Side-chain substitutions in a minibinder against 3,4-dihydroxy-2-butanone 4-phosphate synthase

The target was an archaeal 3,4-dihydroxy-2-butanone 4-phosphate synthase, an enzyme of riboflavin biosynthesis, and the binder was a helical protein of 63 residues.

Target sequence: MIKRAIESFKKGEIVLIFDDDNRERETDMILAAEFITPQHMTTIRNDAGGLVCVPISSKISDKLGIPFMTDVMEAASDKYPVLTSLSPTDIPYDEKSAFSITVNHRKTFTGITDNDRAYTIKELGLLCKKGNFADFGNNFRSPGHVTLLRASEGHVLKRKGHTEMSVALAEMAGLTEVAVCCEMMDDVTGNSMTTADVAEYAKKNDLVFLSGAELIEGYHEFKDI

Starting binder sequence: MEVFEQLLRELAQVRNLAQLARFDKRFDAAMKELKRTGQMGPGAQRMNSIIWKMMRRMRKAMQ

Modelled complex:
């Protein structure tokens, strides 16, 4: 399954990844940021419906200079004491948030449309692919409508979230470690889409669907550990 | 697109799980034909998603 996922990801296709029964118990639509199109955004908006995020590897995040949002909030807490009151010490499945800042590309209009979000995401992927990190502030502004996620160093070896899975898949595919992810929601129940319904969706749309466990095992083999 | 208008008319006549299962087979066959003939463009993909969601909602309501 992992080999098929890597091949699909290299082609710019959406891959579906379920994390774990003991984590979020969610399936995300995931693709490489450098391949995103407005049609991908339309598909994600219609068929996933969750929060569209951009996972970025630790190494690329350092080059961009983007922080964990919790670090920003801590640094500002003397001026804005409410931020201390809001400290996220009680997350039931994870000790650390992957959230970083939000951005729009400066050339977008509102920043929220399928065209604008695809442009922001695509241009960020291409900027990172080209290594033009000094241009990040020239081309992007914050806050925005595209949420950046900062992956843990070591990817899935350190943290087993969709953030790390996304960039691990990009690494295995030989692509720039900037991805797109969005949770698949169930508009009938108001909850996450079940794995049974995801499997049906994947079959009907010729998409690869794999578990986080399968991805993590494949990543261990890829790193030869 | 004419195939999706026909599919929607057929779906509107579905009243039970057995009829829905027969519709699902018809729907899958129609989508396979569109893929085979290169007719699965953005509009067709959107209609595919809409019909799948409608079927899933109906299936859950009939259970």
């Amino acid at each position: 399954m992992i080999k098929r996922a890597i091949e699909s990801f290299k082609k710019g296709e959406i891959v579906l990844i379920f994390d774990d029964d003991n984590r979020e118990r969610e399936t995300d639509m995931i693709l490489a940021a450098e391949f995103i199109t407005p049609q991908h955004m339309t598909t994600i908006r219609n068929d996933a419906g969750g929060l569209v995020c951009v996972p970025i590897s630790s190494k690329i995040s350092d080059k961009l200079g983007i922080p964990f949002m919790t670090d920003v909030m801590e640094a500002a807490s003397d001026k804005y004491p409410v931020l201390t009151s809001l400290s996220p010490t009680d997350i039931p499945y994870d000790e650390k948030s992957a959230f970083s800042i939000t951005v729009n590309h400066r050339k977008t209009f509102t920043g929220i449309t399928d065209n604008d979000r695809a442009y922001t995401i695509k241009e960020l992927g291409l900027l990172c692919k080209k290594g033009n990190f000094a241009d990040f502030g020239n081309n992007f502004r914050s806050p925005g409508h595209v949420t950046l996620l900062r992956a843990s160093e070591g990817h899935v070896l350190k943290r087993k979230g969709h953030t790390e899975m996304s960039v691990a898949l990009a690494e295995m595919a030989g692509l720039t470690e900037v991805a797109v992810c969005c949770e698949m929601m169930d508009d009938v129940t108001g909850n996450s889409m079940t794995t049974a319904d995801v499997a049906e969706y994947a079959k009907k749309n010729d998409l690869v669907f794999l578990s986080g466990a399968e991805l993590i095992e494949g990543y261990h083999e890829f790193k030869d550990i | 697109m004419e195939v999706f208008e026909q599919l929607l008319r057929e779906l509107a006549q579905v009243r039970n799980l057995a009829q829905l299962a027969r519709f699902d087979k018809r729907f899958d066959a129609a989508m396979k034909e569109l893929k085979r003939t290169g007719q699965m463009g953005p509009g067709a993909q959107r209609m595919n998603s809409i019909i799948w969601k409608m079927m899933r909602r109906m299936r859950k309501a009939m259970q």

The site on the target comprised the helical residues Asn46 and Asp47, a loop carrying Asp186, Asp187, Val188, Thr189 and Met193, and a helix presenting Asp197, Glu200, Tyr201, Lys204 and Asn205, followed by Asp206. The binder faced this largely acidic surface with its second and third helices.

All structures and outcomes described here were computed, and none was measured in an assay. Each trial altered the current lead, meaning the best design so far, and was judged against it.

1. The first substitution modeled was Asp24Asn, in helix 2, and it appeared to leave binding about the same. Asp24 had formed a salt bridge with target Lys204 while lying near the like charge of target Glu200. The neutral amide hydrogen-bonded to Lys204 instead, so the loss of an attraction may have offset relief from a repulsion. The starting design remained the current lead.

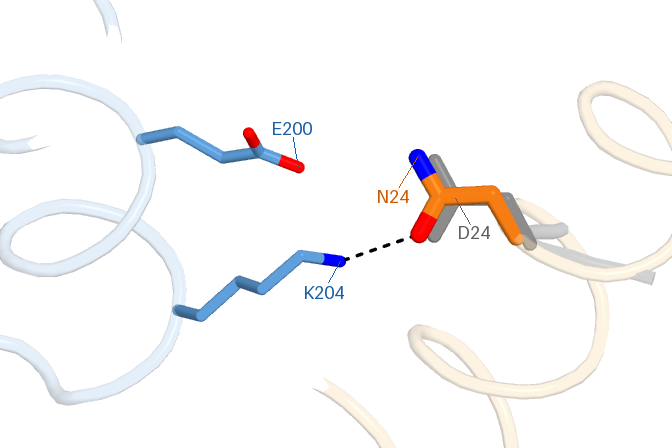
Asp24Asn is shown beside target Glu200 and Lys204, with the old side chain gray, the new one orange and target residues blue. The close-ups each come from a single predicted structure, whose polar contacts are dashed; the description keeps to bonds found in a majority of the models.

2. Lys53Asp, in helix 3, seemed to leave predicted affinity lower. Lys53 had hydrogen-bonded to the backbone of target Asn46, whereas the variant could not be placed reliably on the target. A carboxylate cannot donate that bond and was probably unwelcome on so acidic a surface. Lysine was retained.

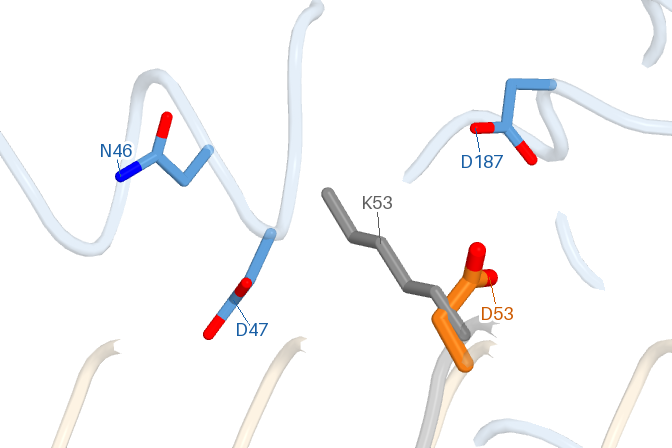
Lys53Asp is shown with target Asn46, Asp47 and Asp187.

3. For Asn48Phe and Lys60Tyr together, both in helix 3, the prediction was favorable. Position 48 lost its hydrogen bond to target Asn205 and found no lasting partner. Position 60 gave up salt bridges to target Asp186 and Asp197 but still lay against Val188. Elsewhere, binder Phe27 and Met31 settled against target Lys204, and binder Arg46 against target Asn46. This broader packing may have outweighed the lost polar contacts, although neither substitution could be credited alone. The double variant became the current lead.

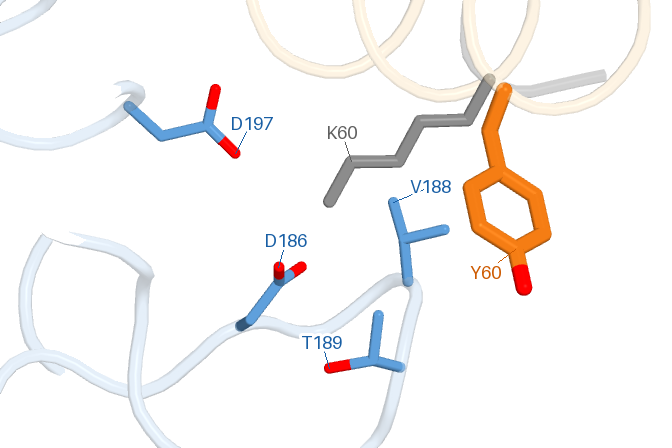
Lys60Tyr is shown with target Asp186, Val188, Thr189 and Asp197.

4. The Asp28Glu variant roughly kept its predicted affinity. Either acid at this helix 2 position formed a salt bridge with target Lys204. The longer glutamate also rested against that lysine, to no evident benefit, and was not adopted.

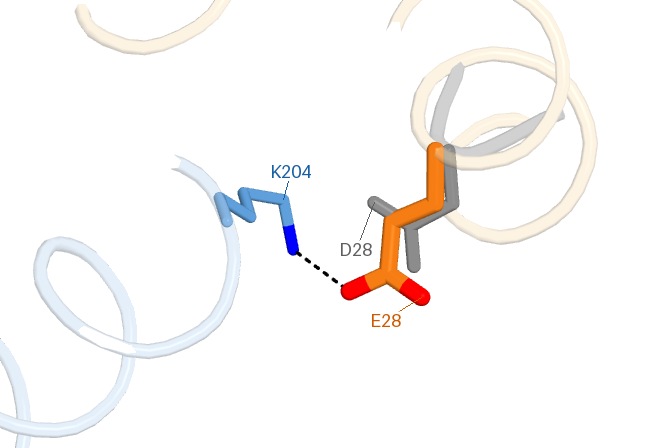
Asp28Glu is shown with target Lys204.

5. On this prediction, Lys35Asn made binding weaker. From helix 2, Lys35 had donated a hydrogen bond to the backbone of target Lys204 and paired with target Asp206. Asparagine held neither contact, presumably because it was shorter and uncharged, and it was discarded.

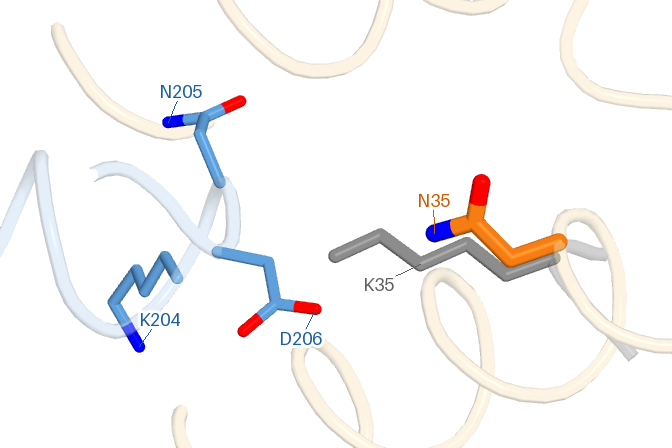
Lys35Asn is shown with target Lys204, Asn205 and Asp206.

6. When Tyr60Ile was modeled, it appeared to impair binding greatly. Both side chains lay against target Val188, so the contacts alone did not explain the loss. A short, branched side chain may have covered the loop less well than the flat phenol ring. Tyrosine stayed.

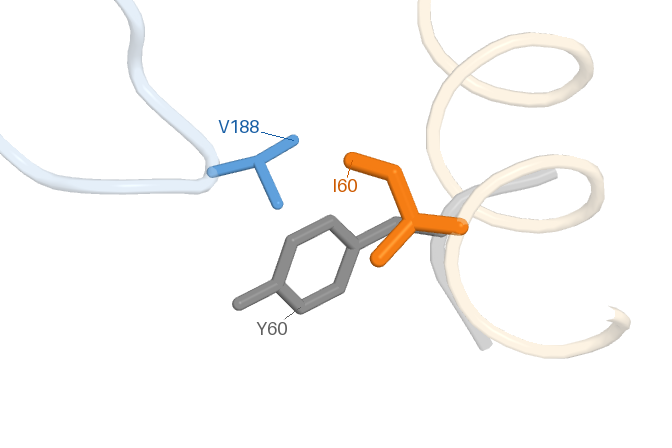
Tyr60Ile is shown with target Val188.

7. Ser49Arg, in helix 3, seemed to leave predicted affinity about where it was. A hydrogen bond to target Asp47 became a salt bridge, with packing against both Asn46 and Asp47. Binder Lys53 gained a salt bridge to target Asp187, but it and binder Arg46 lost their contacts with target Asn46. Gains and losses may have canceled, and the current lead was unchanged.

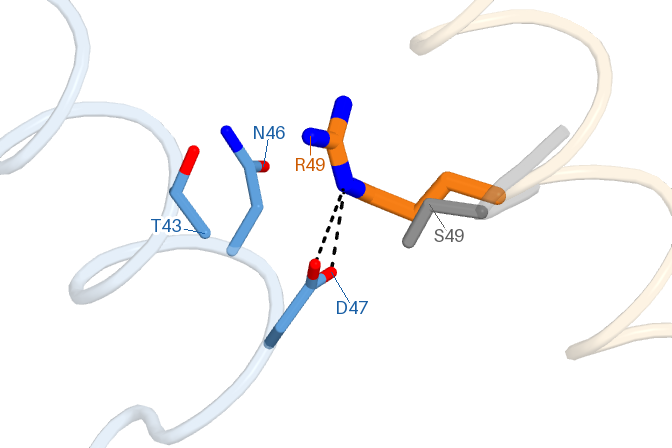
Ser49Arg is shown with target Thr43, Asn46 and Asp47.

8. For Arg57Val combined with Tyr60Trp, the computed effect was unfavorable. Arg57, in helix 3, had paired with target Asp187 and leaned on Val188, whereas valine only grazed Val188. Tryptophan preserved the packing of position 60 against that same residue. The lost arginine contacts offered a plausible cause, but the larger ring could also have contributed. Neither substitution was kept.

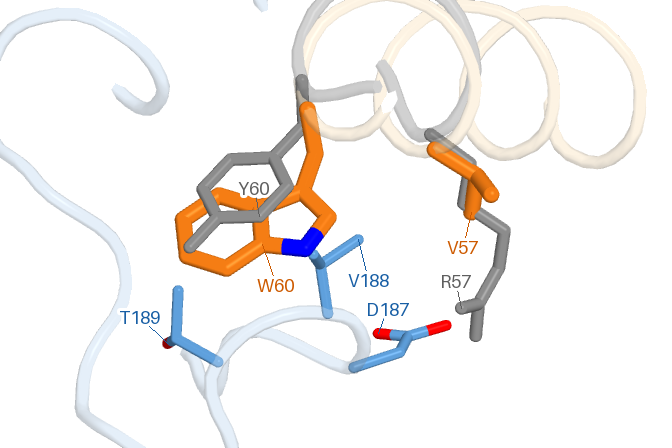
Arg57Val and Tyr60Trp are shown with target Asp187, Val188 and Thr189.

9. The Met31Asp variant lost much of its predicted affinity. Met31, in helix 2, had rested against target Lys204, and with aspartate no dependable bound arrangement emerged. Although an acid might be expected to attract lysine, much of a lysine side chain is hydrocarbon, and this position probably needed nonpolar packing. Methionine was retained.

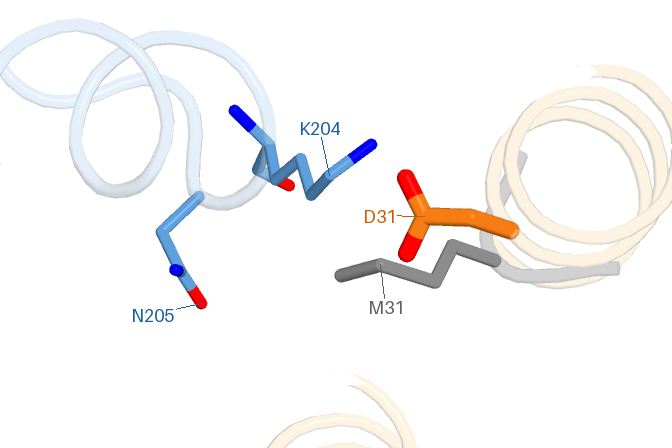
Met31Asp is shown with target Lys204 and Asn205.

10. As predicted here, Lys53Arg with Tyr60Met made binding weaker. Arg53 kept the backbone hydrogen bond to target Asn46 and added salt bridges to Asp47 and Asp187, while Met60 touched target Val188 and Thr189. However, binder Arg46 lost its packing against target Asn46 and approached the like charge of target Arg45. That repulsion or the missing aromatic ring might have outweighed the new contacts. The pair was dropped.

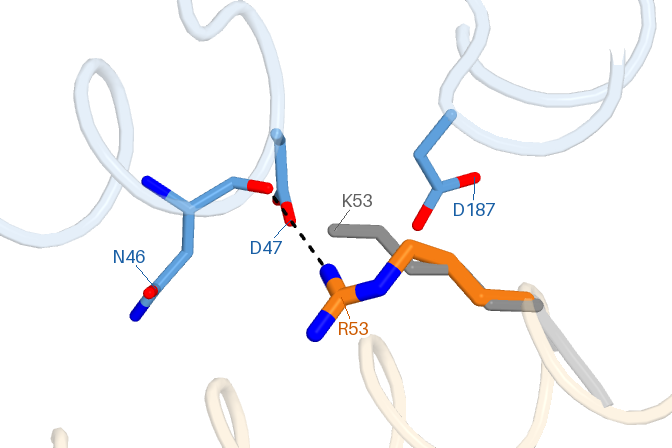
Lys53Arg is shown with target Asn46, Asp47 and Asp187.

11. Lys53Ile was modeled next, and it appeared to impair binding. Isoleucine lay against target Asp187 but could not hydrogen-bond to the backbone of target Asn46. Binder Arg46 also lost its hydrogen bond to Asn46, and binder Arg57 its salt bridge to Asp187. A nonpolar side chain seemed to unsettle this polar network, and lysine stayed.

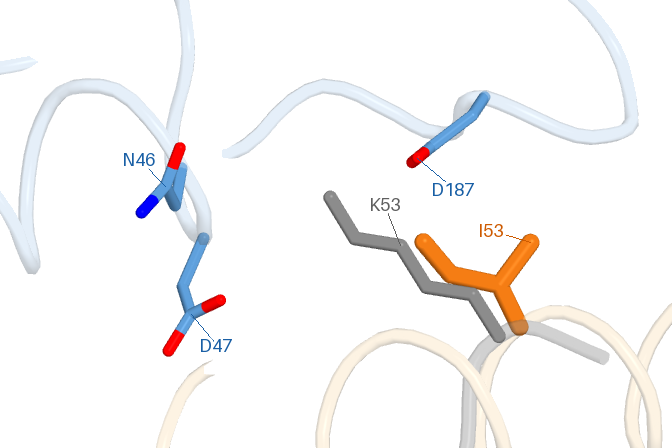
Lys53Ile is shown with target Asn46, Asp47 and Asp187.

12. Arg46Leu, in helix 3, seemed to leave computed affinity essentially unchanged. Arginine had hydrogen-bonded to and packed against target Asn46, which leucine scarcely reached. Those contacts therefore appeared dispensable, but the substitution offered no gain and was not carried forward.

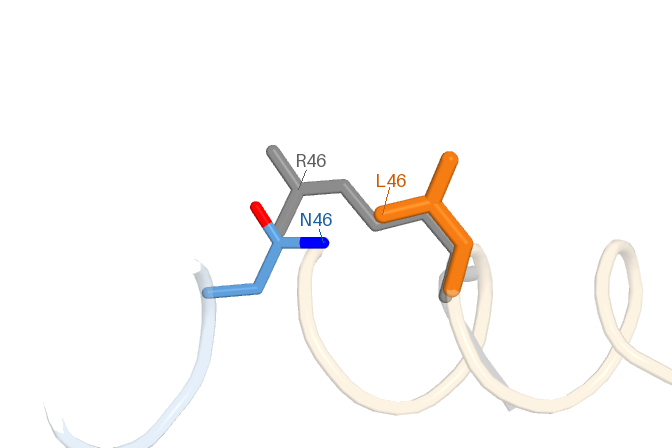
Arg46Leu is shown with target Asn46.

13. For Asp24His together with Arg59His, the prediction was strongly unfavorable. His24 hydrogen-bonded to target Glu200 and Lys204, but His59, in helix 3, found nothing to replace the arginine's salt bridge to Glu200. Binder Arg56 also lost its bridge to target Asp187, although binder Trp52 gained packing against target Asp197. Removing a long cation from this acidic patch was a likely cost, but the two effects were not separated. Both substitutions were discarded.

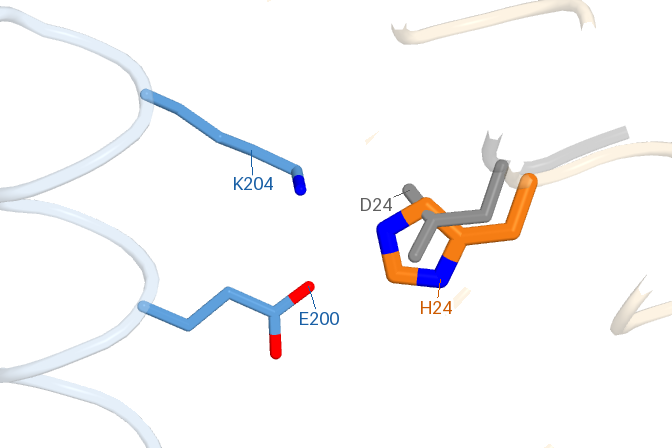
Asp24His is shown with target Glu200 and Lys204.

14. The Lys35Tyr variant suffered a large loss of predicted affinity. Lysine had linked the binder to target Asp206 and the Lys204 backbone, whereas the variant's placement was too uncertain for contacts to be assigned. Taken with the asparagine result, this suggested a need for a flexible, positively charged side chain. Lys35 was kept.

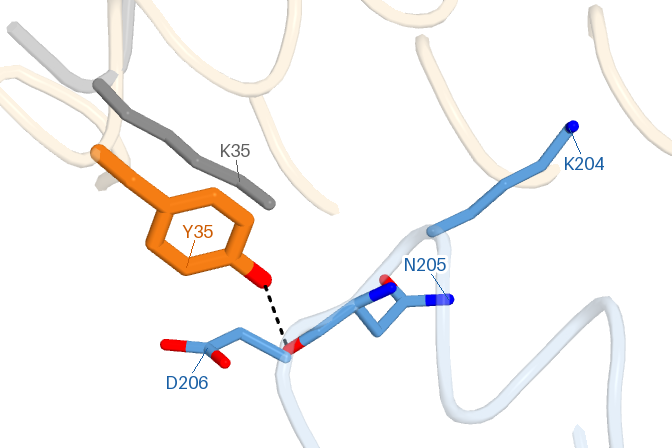
Lys35Tyr is shown with target Lys204, Asn205 and Asp206.

15. On this prediction, Asp24Asn, now in a binder carrying Phe48 and Tyr60, made binding stronger. As in trial 1, the amide hydrogen-bonded to target Lys204 and removed a negative charge beside Glu200. This time, binder Trp52 gained packing against target Asp197, and binder Arg59 replaced Arg56 as that aspartate's salt-bridge partner. The earlier substitutions may have positioned the binder to benefit from the reduced repulsion. This variant became the current lead.

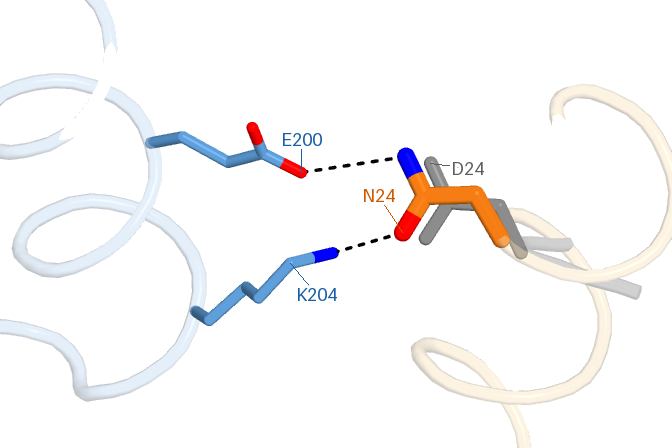
Asp24Asn is shown with target Glu200 and Lys204.

16. Arg56Leu, in helix 3, seemed to leave predicted affinity lower. Arg56 had bridged target Asp186 and Asp187 while lying against Val188 and Asp197. Leucine merely brushed Asp197, and binder Trp52 lost its packing against target Glu200. Both charge and reach probably mattered beside the acidic loop, and arginine was retained.

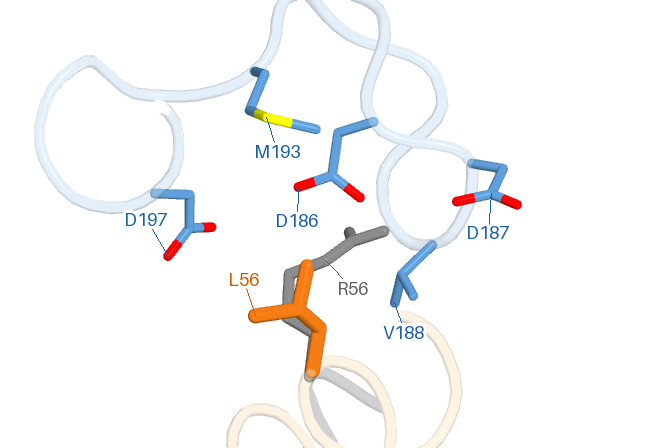
Arg56Leu is shown with target Asp186, Asp187, Val188, Met193 and Asp197.

17. The Ser49Arg variant, made this time with Asn24 present, gained predicted affinity. Arginine again replaced the hydrogen bond to target Asp47 with a salt bridge and rested against Asn46. Binder Lys53 gained packing against target Val188, although binder Asp28 drew near the like charge of target Glu200 and binder Trp52 lost its packing there. Unlike in trial 7, no contacts with target Asn46 were lost, which may have tipped the balance. The substitution was kept.

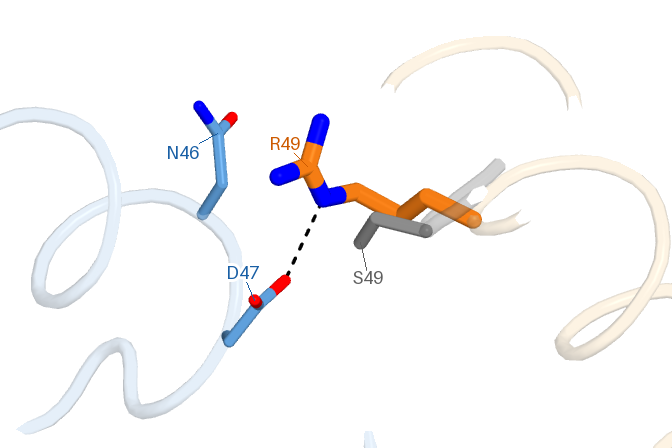
Ser49Arg is shown with target Asn46 and Asp47.

The best design came from trial 17 and carried Asp24Asn, Asn48Phe, Ser49Arg and Lys60Tyr. It was predicted to bind far better than the starting design, and its interface was modeled with confidence.

Final binder sequence: MEVFEQLLRELAQVRNLAQLARFNKRFDAAMKELKRTGQMGPGAQRMFRIIWKMMRRMRYAMQ

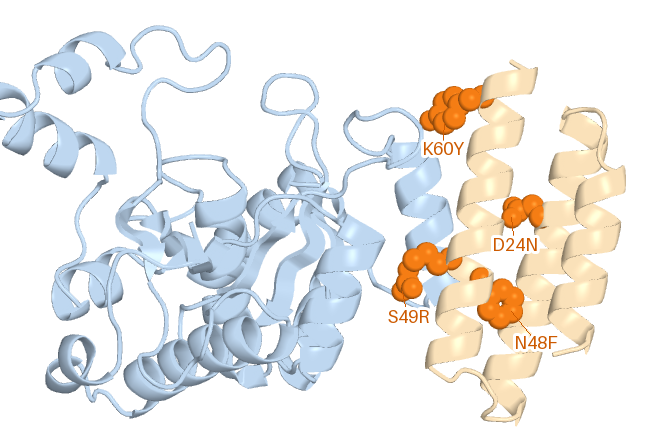
The final complex is shown with the target pale blue, the binder pale orange and the side chains that differ from the start as orange spheres.

The predictions favored long, positively charged side chains facing the target's acids. In the final model, binder Lys35 paired with target Asp206, Arg49 with Asp47, Lys53 with Asp187, Arg56 with Asp186 and Asp187, and Arg59 with Asp197. Large packing residues complemented these charges. Binder Trp52, which was never varied, lay against target Met193, Asp197, Tyr201 and Lys204. Binder Tyr60 joined Arg57 against target Val188 and also hydrogen-bonded to target Asp186, and every variant that replaced this tyrosine fared worse.

Around target Lys204, the favored binder offered nonpolar Phe27 and Met31, either acid at position 28, and a neutral amide at position 24. Asn24, like Arg49, helped only once other substitutions were in place. Binder position 46 tolerated leucine, and Phe48 made no lasting target contact. The predictions argued against acids at binder positions 31 and 53, against uncharged replacements at 35, 53 and 56, and against isoleucine at 60. Less certainly, because the evidence came from paired substitutions, they also favored keeping the arginines at 57 and 59.